# Recognition of an ATP-dependent DNA ligase by a minibinder

The target was an ATP-dependent DNA ligase from Kibdelosporangium phytohabitans.

Target sequence: MVHSGSVDRPAFVLHDHRKPRPHFDLRLEEDGVLRSWAVPRGMPEQGENRLAVPVPDHDLDHLTYEDADKSIADIGWWEEHDRTERRMLFTLHGRQGAVRYALIHTGPDWLLRRTRQQP

Starting binder sequence: NDDDEDENVDFLVVILPEDDGIDLLGAATIVVRNGSTATVTVPIDDADELSVFVFVIPREPGDDIVDRTKVDFTAVRNDARTVTVTITATLN

Structure prediction before any mutation:
Amino acid sequence: MVHSGSVDRPAFVLHDHRKPRPHFDLRLEEDGVLRSWAVPRGMPEQGENRLAVPVPDHDLDHLTYEDADKSIADIGWWEEHDRTERRMLFTLHGRQGAVRYALIHTGPDWLLRRTRQQP
Amino acid sequence: NDDDEDENVDFLVVILPEDDGIDLLGAATIVVRNGSTATVTVPIDDADELSVFVFVIPREPGDDIVDRTKVDFTAVRNDARTVTVTITATLN
Repeated sequence: MVHSGSVDRPAFVLHDHRKPRPHFDLRLEEDGVLRSWAVPRGMPEQGENRLAVPVPDHDLDHLTYEDADKSIADIGWWEEHDRTERRMLFTLHGRQGAVRYALIHTGPDWLLRRTRQQP
Repeated sequence: NDDDEDENVDFLVVILPEDDGIDLLGAATIVVRNGSTATVTVPIDDADELSVFVFVIPREPGDDIVDRTKVDFTAVRNDARTVTVTITATLN
């Protein structure tokens, strides 16, 4: 019996969220849920670091969810490259191509970095 | 426009290795009153070169304090084990 575990492409979504005030939410599918961070300034540009505030997990139904206050700014799949207890290196494969990031745990919050080296 | 004068700003200080380094050297939080300056000394792991980043921490998702705060800071590496960061917060 030959399989198949590596053929799954875990999903991601970036929501543009207007409540309680405008911000973005980055959501990464892992372990059957959407691990989520509020990213107040949106995804970082080249070499930038931006704050990522951990928020509660969501059910997978949220991947395609939209309403008057929440829309999909980007969507696709992601892949992990390296992970420790304090940080994860990964690539988002979104609407405009692949971009590599790091999430770095600083204590109460995280840091989201767009790495200078890209695939 | 009728903002309350509880204009303390919470900051996250992050210290990383220079150039694309993603292994945290040190971090701290500090509260600075609008129009004021405050100082924090951050323990760090030993490294040759480092960079200091300062972020406004929102009180809730989408908090406009993130966009309203002008952050000026300086950083001084005291030795191999500590960095002192001085932050001035100005809200618009």

Every structure and binding outcome described here was predicted by modelling, and none was measured.

## The binder loop around position 22

The first design mutated binder Val14 to Ile, Ile22 to Arg, Glu60 to Met and Asp63 to Ser. Predicted engagement of the target fell sharply relative to the starting binder, which remained the current lead. No reliable complex emerged. Ile22 had rested against target Arg87, Ala102 and Ile104, where another positive charge may have been unwelcome.

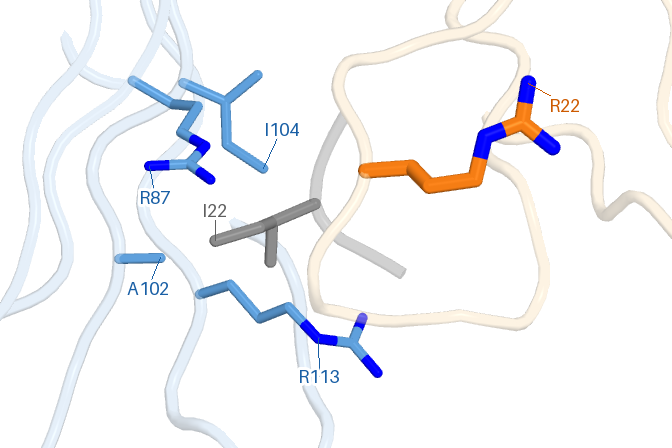
Ile22 to Arg, overlaid on the earlier pose near target Arg87, Ala102, Ile104 and Arg113, with the old side chain gray, the new one orange and target residues blue. In every panel, a dashed line is a polar contact in that particular model; only those that persist from model to model count as bonds in the text.

A variant with Leu16 to Gly, Asp20 to Ser, Ile22 to Ala and Ala27 to Lys seemed, in the model, to bind far less strongly than the current lead. Its placement was also uncertain. The mutations removed hydrophobic bulk from beside target Ile104, along with the carboxylate that had paired with target Arg113 and Arg116.

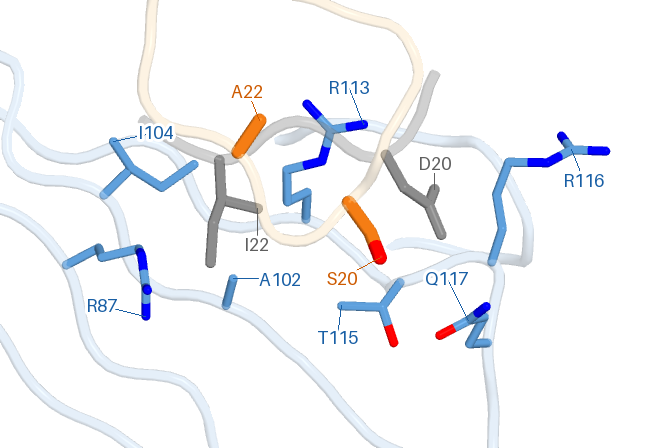
Asp20 to Ser and Ile22 to Ala, with target Arg87, Ile104, Arg113 and Arg116.

With Asp20 to Glu, Ile22 to Val and Val56 to Lys, predicted recognition was much poorer. Glu20 kept the salt bridge to target Arg116 but not to Arg113, and the shorter Val22 no longer reached target Arg87. Distant contacts from binder Pro58, Pro61 and Val66 also lapsed, suggesting a wider disturbance.

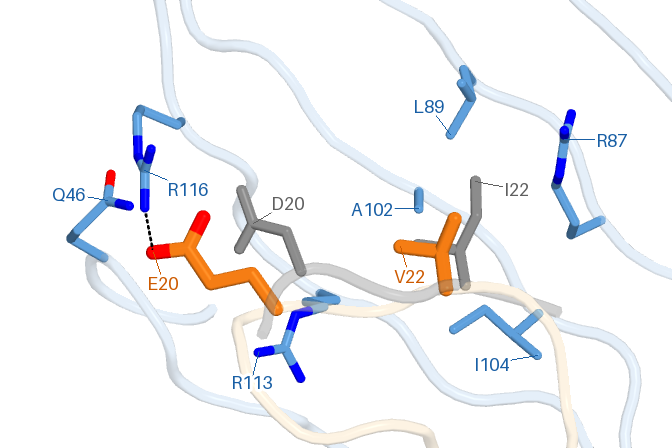
Ile22 to Val and Asp20 to Glu, with target Arg87, Ile104, Arg113 and Arg116.

## The binder helix and neighboring loops

For Asp23 to Asn, Asp45 to Glu, Val66 to Ile and Ala80 to Asp, the computed result was tighter binding. This design became the current lead, and all four mutations were carried forward. Asn23 gave up a salt bridge to target Arg87, while the longer Glu45 gained one to target Arg86. Where Val66 had leaned on target Arg41, Ile66 met target Pro40 and made a backbone hydrogen bond to Arg41. Asp80 made no lasting contact.

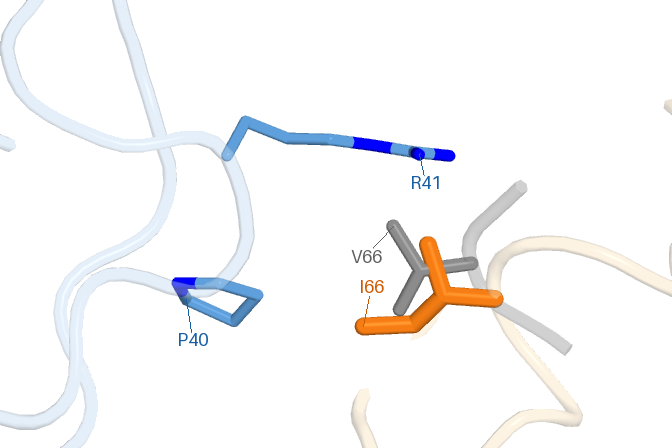
Val66 to Ile, with target Pro40 and Arg41.

Next came Pro61 to Ala and Ile66 to Val, with predicted affinity below that of the current lead. Ala61 kept proline's contact with target His23 but lost target Ala38. Val66 retained the backbone hydrogen bond but fell short of target Pro40. Both smaller side chains plausibly left nonpolar surface uncovered.

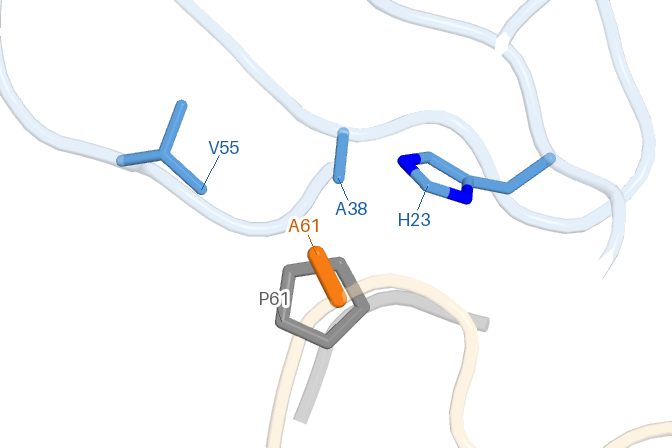
Pro61 to Ala, with target His23, Ala38 and Val55.

## The target face around Ile104 and Asn49

Modelled engagement by the variant with Leu12 to Arg, Ile22 to Leu, Asn23 to Asp and Glu60 to Lys waned. Arg12 left target Thr106 for Pro108 and a salt bridge with Asp109, and Asp23 paired again with target Arg87. Leu22 traded target Ala102 for Leu89, while binder Ala27, Pro58 and Pro61 lost contacts. The new charge pairs apparently did not compensate for the altered packing.

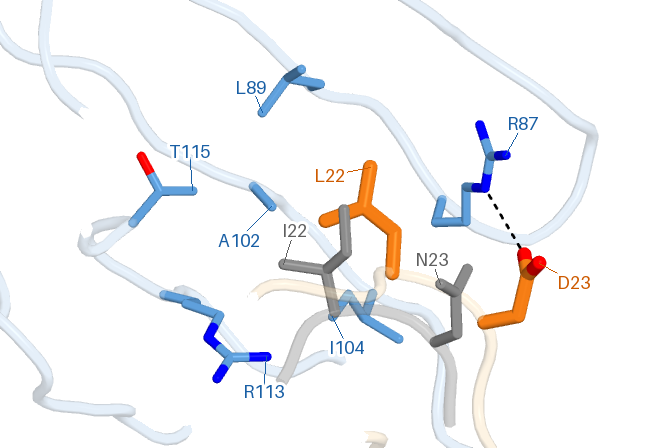
Ile22 to Leu and Asn23 to Asp, with target Arg87, Leu89 and Ala102.

The design with Leu16 to Gly, Glu18 to Ala and Glu45 to Asp appeared to bind far more weakly in the prediction. Shortening residue 45 broke the salt bridge to target Arg86, and binder Val14 left target Thr106. Leu16 and Glu18 had only grazed the target, but glycine may also have destabilized the strand containing position 16.

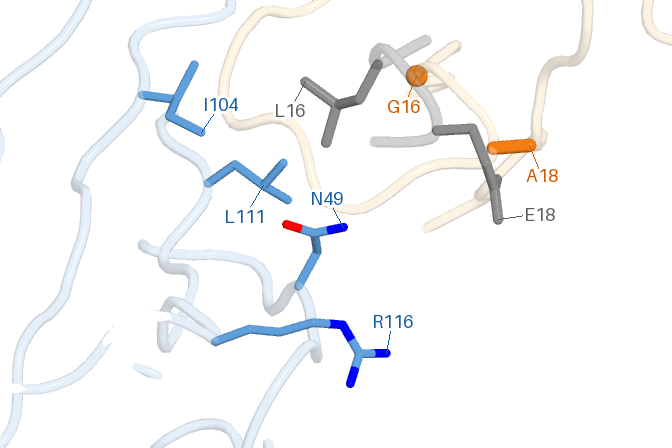
Leu16 to Gly and Glu18 to Ala, with target Asn49, Ile104, Leu111 and Arg116.

In the variant with Leu16 to Tyr and Phe53 to Leu, computed recognition was much poorer. Leu53 kept target Asn49 and added Leu111, but Tyr16 merely brushed target Asn49 and Arg113, clear of the hydrophobic Ile104. Binder Val14 and Ala27 lost target Thr106, and Ile22 lost target Ala102, suggesting that this face fitted less closely.

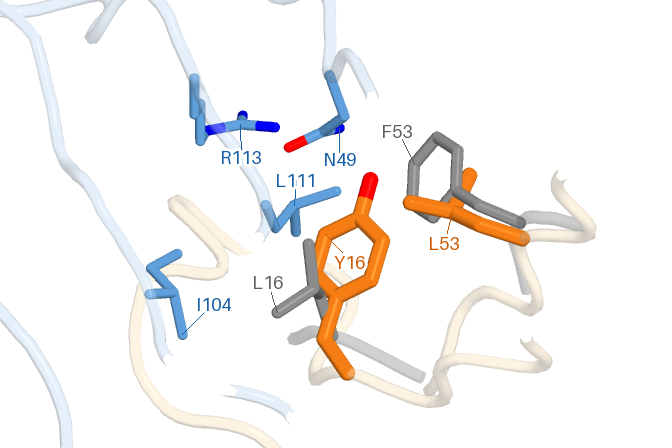
Leu16 to Tyr and Phe53 to Leu, with target Asn49, Ile104, Leu111 and Arg113.

Far weaker binding was computed for Leu16 to Gln, Gly21 to Thr, Phe53 to Tyr and Val56 to Met. Without a dependable model of the complex, the cause stayed open. A polar amide at position 16 may have been poorly suited to the nearby target Ile104 and Leu111.

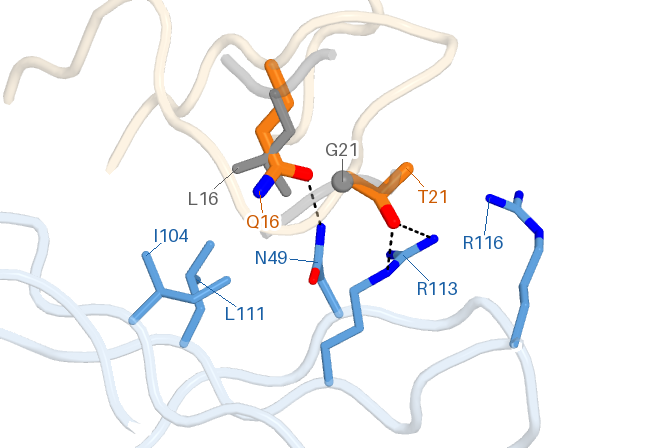
Leu16 to Gln and Gly21 to Thr, with target Asn49, Ile104, Leu111 and Arg113.

## Contacts with target Arg41, Arg87 and Arg113

Another design combined Glu45 to Asp with Ile66 to Thr, and its expected affinity was lowered. Asp45 came near target Arg86 without forming the salt bridge. The smaller, more polar Thr66 lost both target Pro40 and the backbone hydrogen bond to target Arg41. Reach seemed to matter at both positions, although their effects were not separated.

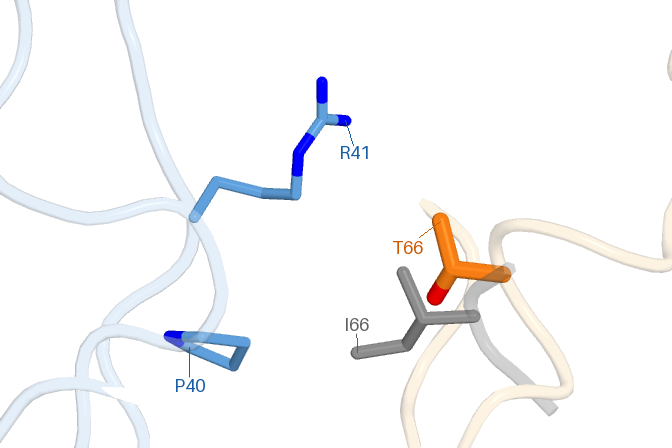
Ile66 to Thr, with target Pro40 and Arg41.

With Leu12 to Ile, Ile22 to Ser and Leu24 to Met, predicted engagement dropped steeply. Ile12 and Met24 both preserved contact with target Thr106, although binder Ala27 lost it. Ser22 only skimmed the surface that isoleucine had covered, making it the likeliest cause. A new backbone hydrogen bond from binder Gly21 to target Arg87 was evidently insufficient.

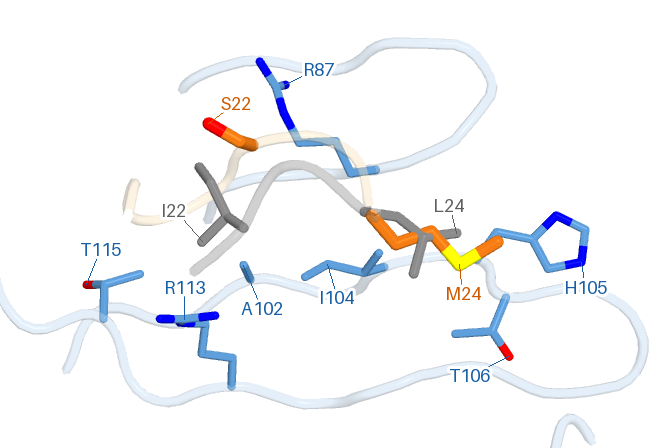
Ile22 to Ser and Leu24 to Met, with target Arg87, Ala102, Ile104 and Thr106.

The variant with Gly21 to Leu and Phe53 to Gln seemed, by prediction, to bind more strongly, and it became the current lead. Leu21 lay against target Arg113, which glycine had scarcely reached, and its backbone formed a hydrogen bond with target Asn49. Gln53 kept phenylalanine's contact with Asn49 and added another hydrogen bond. Together they plausibly satisfied that polar side chain better, despite binder Pro58 losing target Leu51.

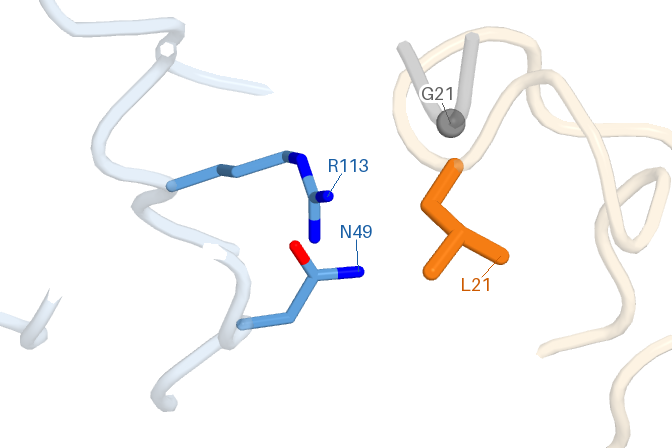
Gly21 to Leu, with target Asn49 and Arg113.

## The binder loop around position 61

With Ile57 to Val and Pro61 to Ile, modelled recognition was poorer. The binder shifted on the target. Val57 settled against target Asn49 and Leu51, while Ile61 met target Pro40 instead of His23. Binder Leu21 exchanged its hydrogen bond to target Asn49 for one to Arg113, and Ile22 lost target Ile104. The local gains apparently came at the expense of these anchors.

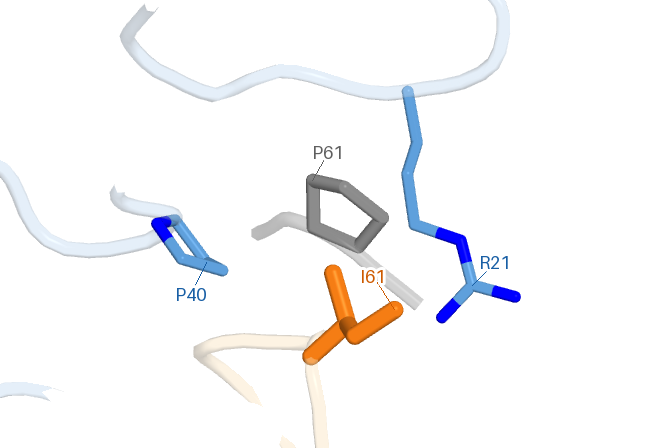
Pro61 to Ile, with the old binder overlaid on the new pose near target Arg21 and Pro40.

For Glu45 to Thr, Gly62 to Phe, Asp63 to Asn and Asp64 to Gly, computation gave weaker binding. Phe62 reached target His23, but the mutations at 45 and 64 removed salt bridges to target Arg86 and Arg21, respectively. The binder again moved, with Leu21 losing target Asn49 and Ile22 losing target Arg87 and Ile104.

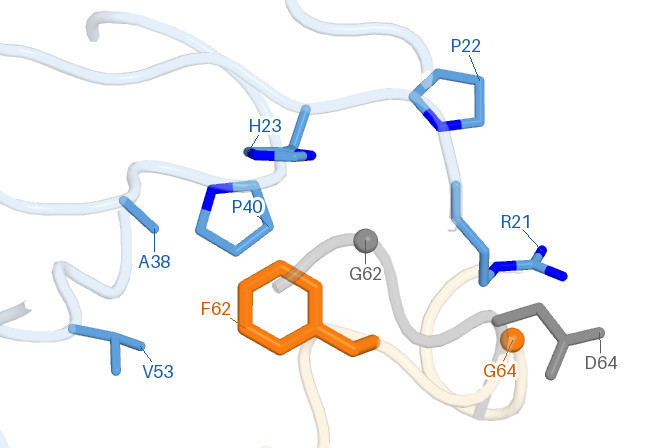
Gly62 to Phe and Asp64 to Gly, with target Arg21, Pro22 and His23.

The next design joined Leu16 to Phe with Ile57 to Val and Pro61 to Ile. Its predicted affinity was raised, making it the current lead. Phe16 covered target Ile104 and Leu111, which leucine had not held. Val57 rested on target Leu51, Ile61 extended beyond target His23 to Ala38 and Val53, and binder Asp67 gained a salt bridge to target Arg21. Because the same mutations at 57 and 61 had fared worse without it, Phe16 made the difference in this background, perhaps by holding the binder in register.

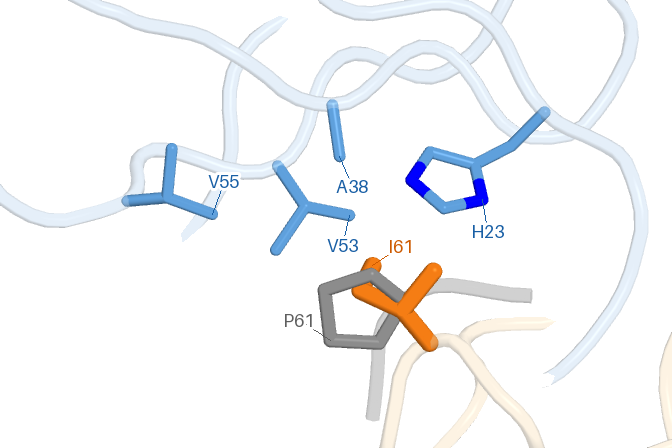
Pro61 to Ile, with target His23, Ala38, Val53 and Val55.

Computed engagement by the variant with Leu21 to Ala, Ala27 to Ser, Gln53 to Asn and Ile61 to Val declined greatly. Ala21 and Asn53 both lost their hydrogen bonds to target Asn49, and Val61 moved to target Pro40 as the binder was displaced. Ser27 bonded to the backbone of target Thr106, but binder Leu12 and Val14 left that residue. The shortened side chains probably no longer fixed the orientation.

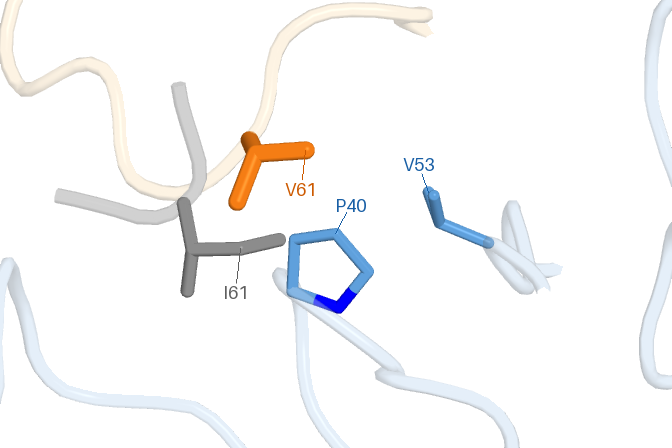
Ile61 to Val, with the old binder overlaid on the new pose near target Pro40 and Val53.

## Side-chain size across the interface

In the model, the design with Val14 to Phe, Phe16 to Tyr, Ile61 to Trp and Asp63 to Gln seemed to bind far less strongly. It could not be placed reliably. Val14, Phe16 and Ile61 had already fitted against the target, so larger replacements may have crowded the interface, with tyrosine also bringing a hydroxyl toward hydrophobic surface.

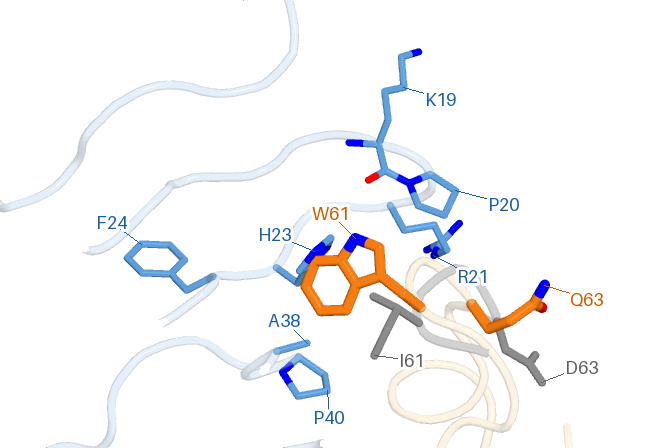
Ile61 to Trp and Asp63 to Gln, overlaid on the earlier pose near target Arg21, His23, Ala38 and Pro40.

In the variant with Ile22 to Phe and Val57 to His, predicted recognition was much poorer. Phe22 kept most of isoleucine's partners but lost target Ala102, and binder Leu12 lost target Thr106. His57 stayed on target Leu51 and added a hydrogen bond to target Asp109. These modest changes did not explain so large a decline.

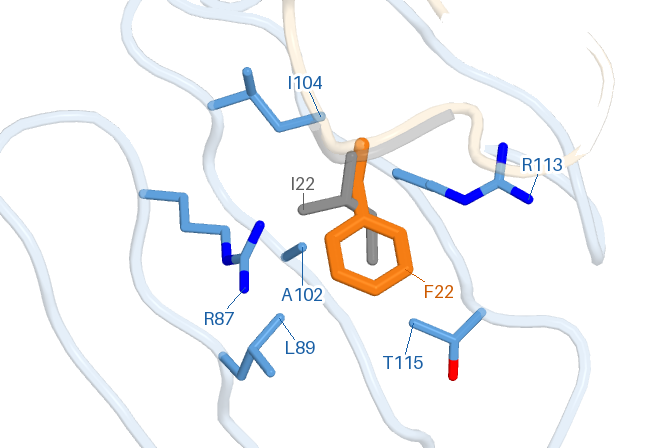
Ile22 to Phe, with target Arg87, Leu89, Ala102, Ile104 and Arg113.

Much weaker binding was computed for Leu12 to Gln, Leu24 to Met, Gln53 to Leu and Phe55 to Ala. Leu53 could not hydrogen-bond to target Asn49, and Ala55 lost the ring's contacts with target Arg50 and Leu111. Gln12 formed hydrogen bonds with target Thr106 and the Trp110 backbone, but the binder slid and Ile22 left target Ile104 and Arg113. Stripping the side chains at 53 and 55 of their contacts may have allowed that movement.

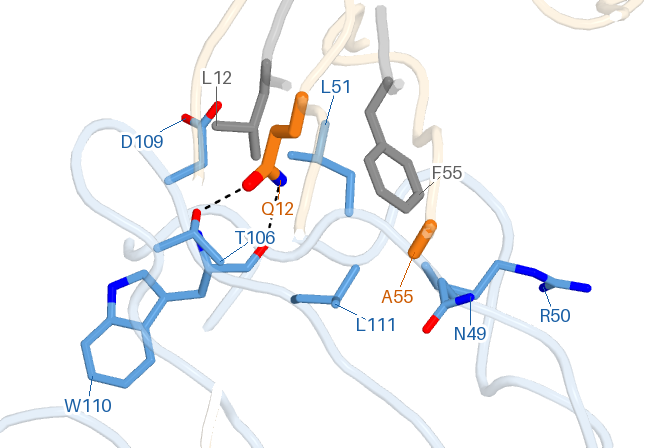
Leu12 to Gln and Phe55 to Ala, with target Asn49, Arg50, Thr106, Trp110 and Leu111.

## The interface as a whole

The best design was the one that introduced Phe16, Val57 and Ile61, retaining Leu21, Asn23, Glu45, Gln53, Ile66 and Asp80 from earlier leads. It was predicted to bind far better than the starting binder, with a confidently modelled interface.

Final binder sequence: NDDDEDENVDFLVVIFPEDDLINLLGAATIVVRNGSTATVTVPIEDADELSVQVFVVPREIGDDIIDRTKVDFTAVRNDDRTVTVTITATLN

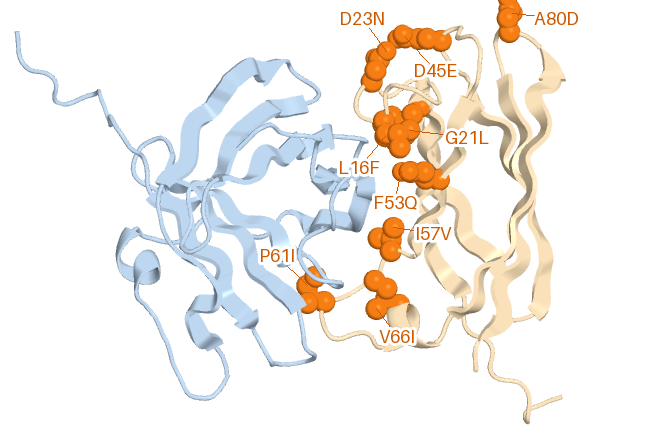
The final complex, with the target pale blue, the binder pale orange and side chains that differ from the start as orange spheres.

The predictions favored closely fitted hydrophobic side chains over target Ile104, Thr106 and Leu111, supplied by binder Leu12, Val14, Phe16, Ile22, Leu24 and Phe55. Ile22 also lay among target Arg87, Leu89, Ala102 and Arg113, and every design that replaced it fared worse, though always alongside other mutations. Target Asn49 appeared best served by hydrogen bonds from Gln53 and the backbone of Leu21.

Elsewhere, the models favored branched aliphatic residues: Val57 on target Leu51, Ile61 against target His23, Ala38 and Val53 when Phe16 was present, and Ile66 against target Pro40 and Arg41. Binder Asp64 and Asp67 suited target Arg21 and Arg41. Glutamate appeared preferable at binder position 45, although its salt bridge was not a steady feature of the final model.

The predictions argued against glycine or polar residues at binder position 16, shorter side chains at 21, 55, 61 and 66, and added aromatic bulk at 14, 22 or 61. New salt bridges and hydrogen bonds were not favored when they came at the cost of established packing.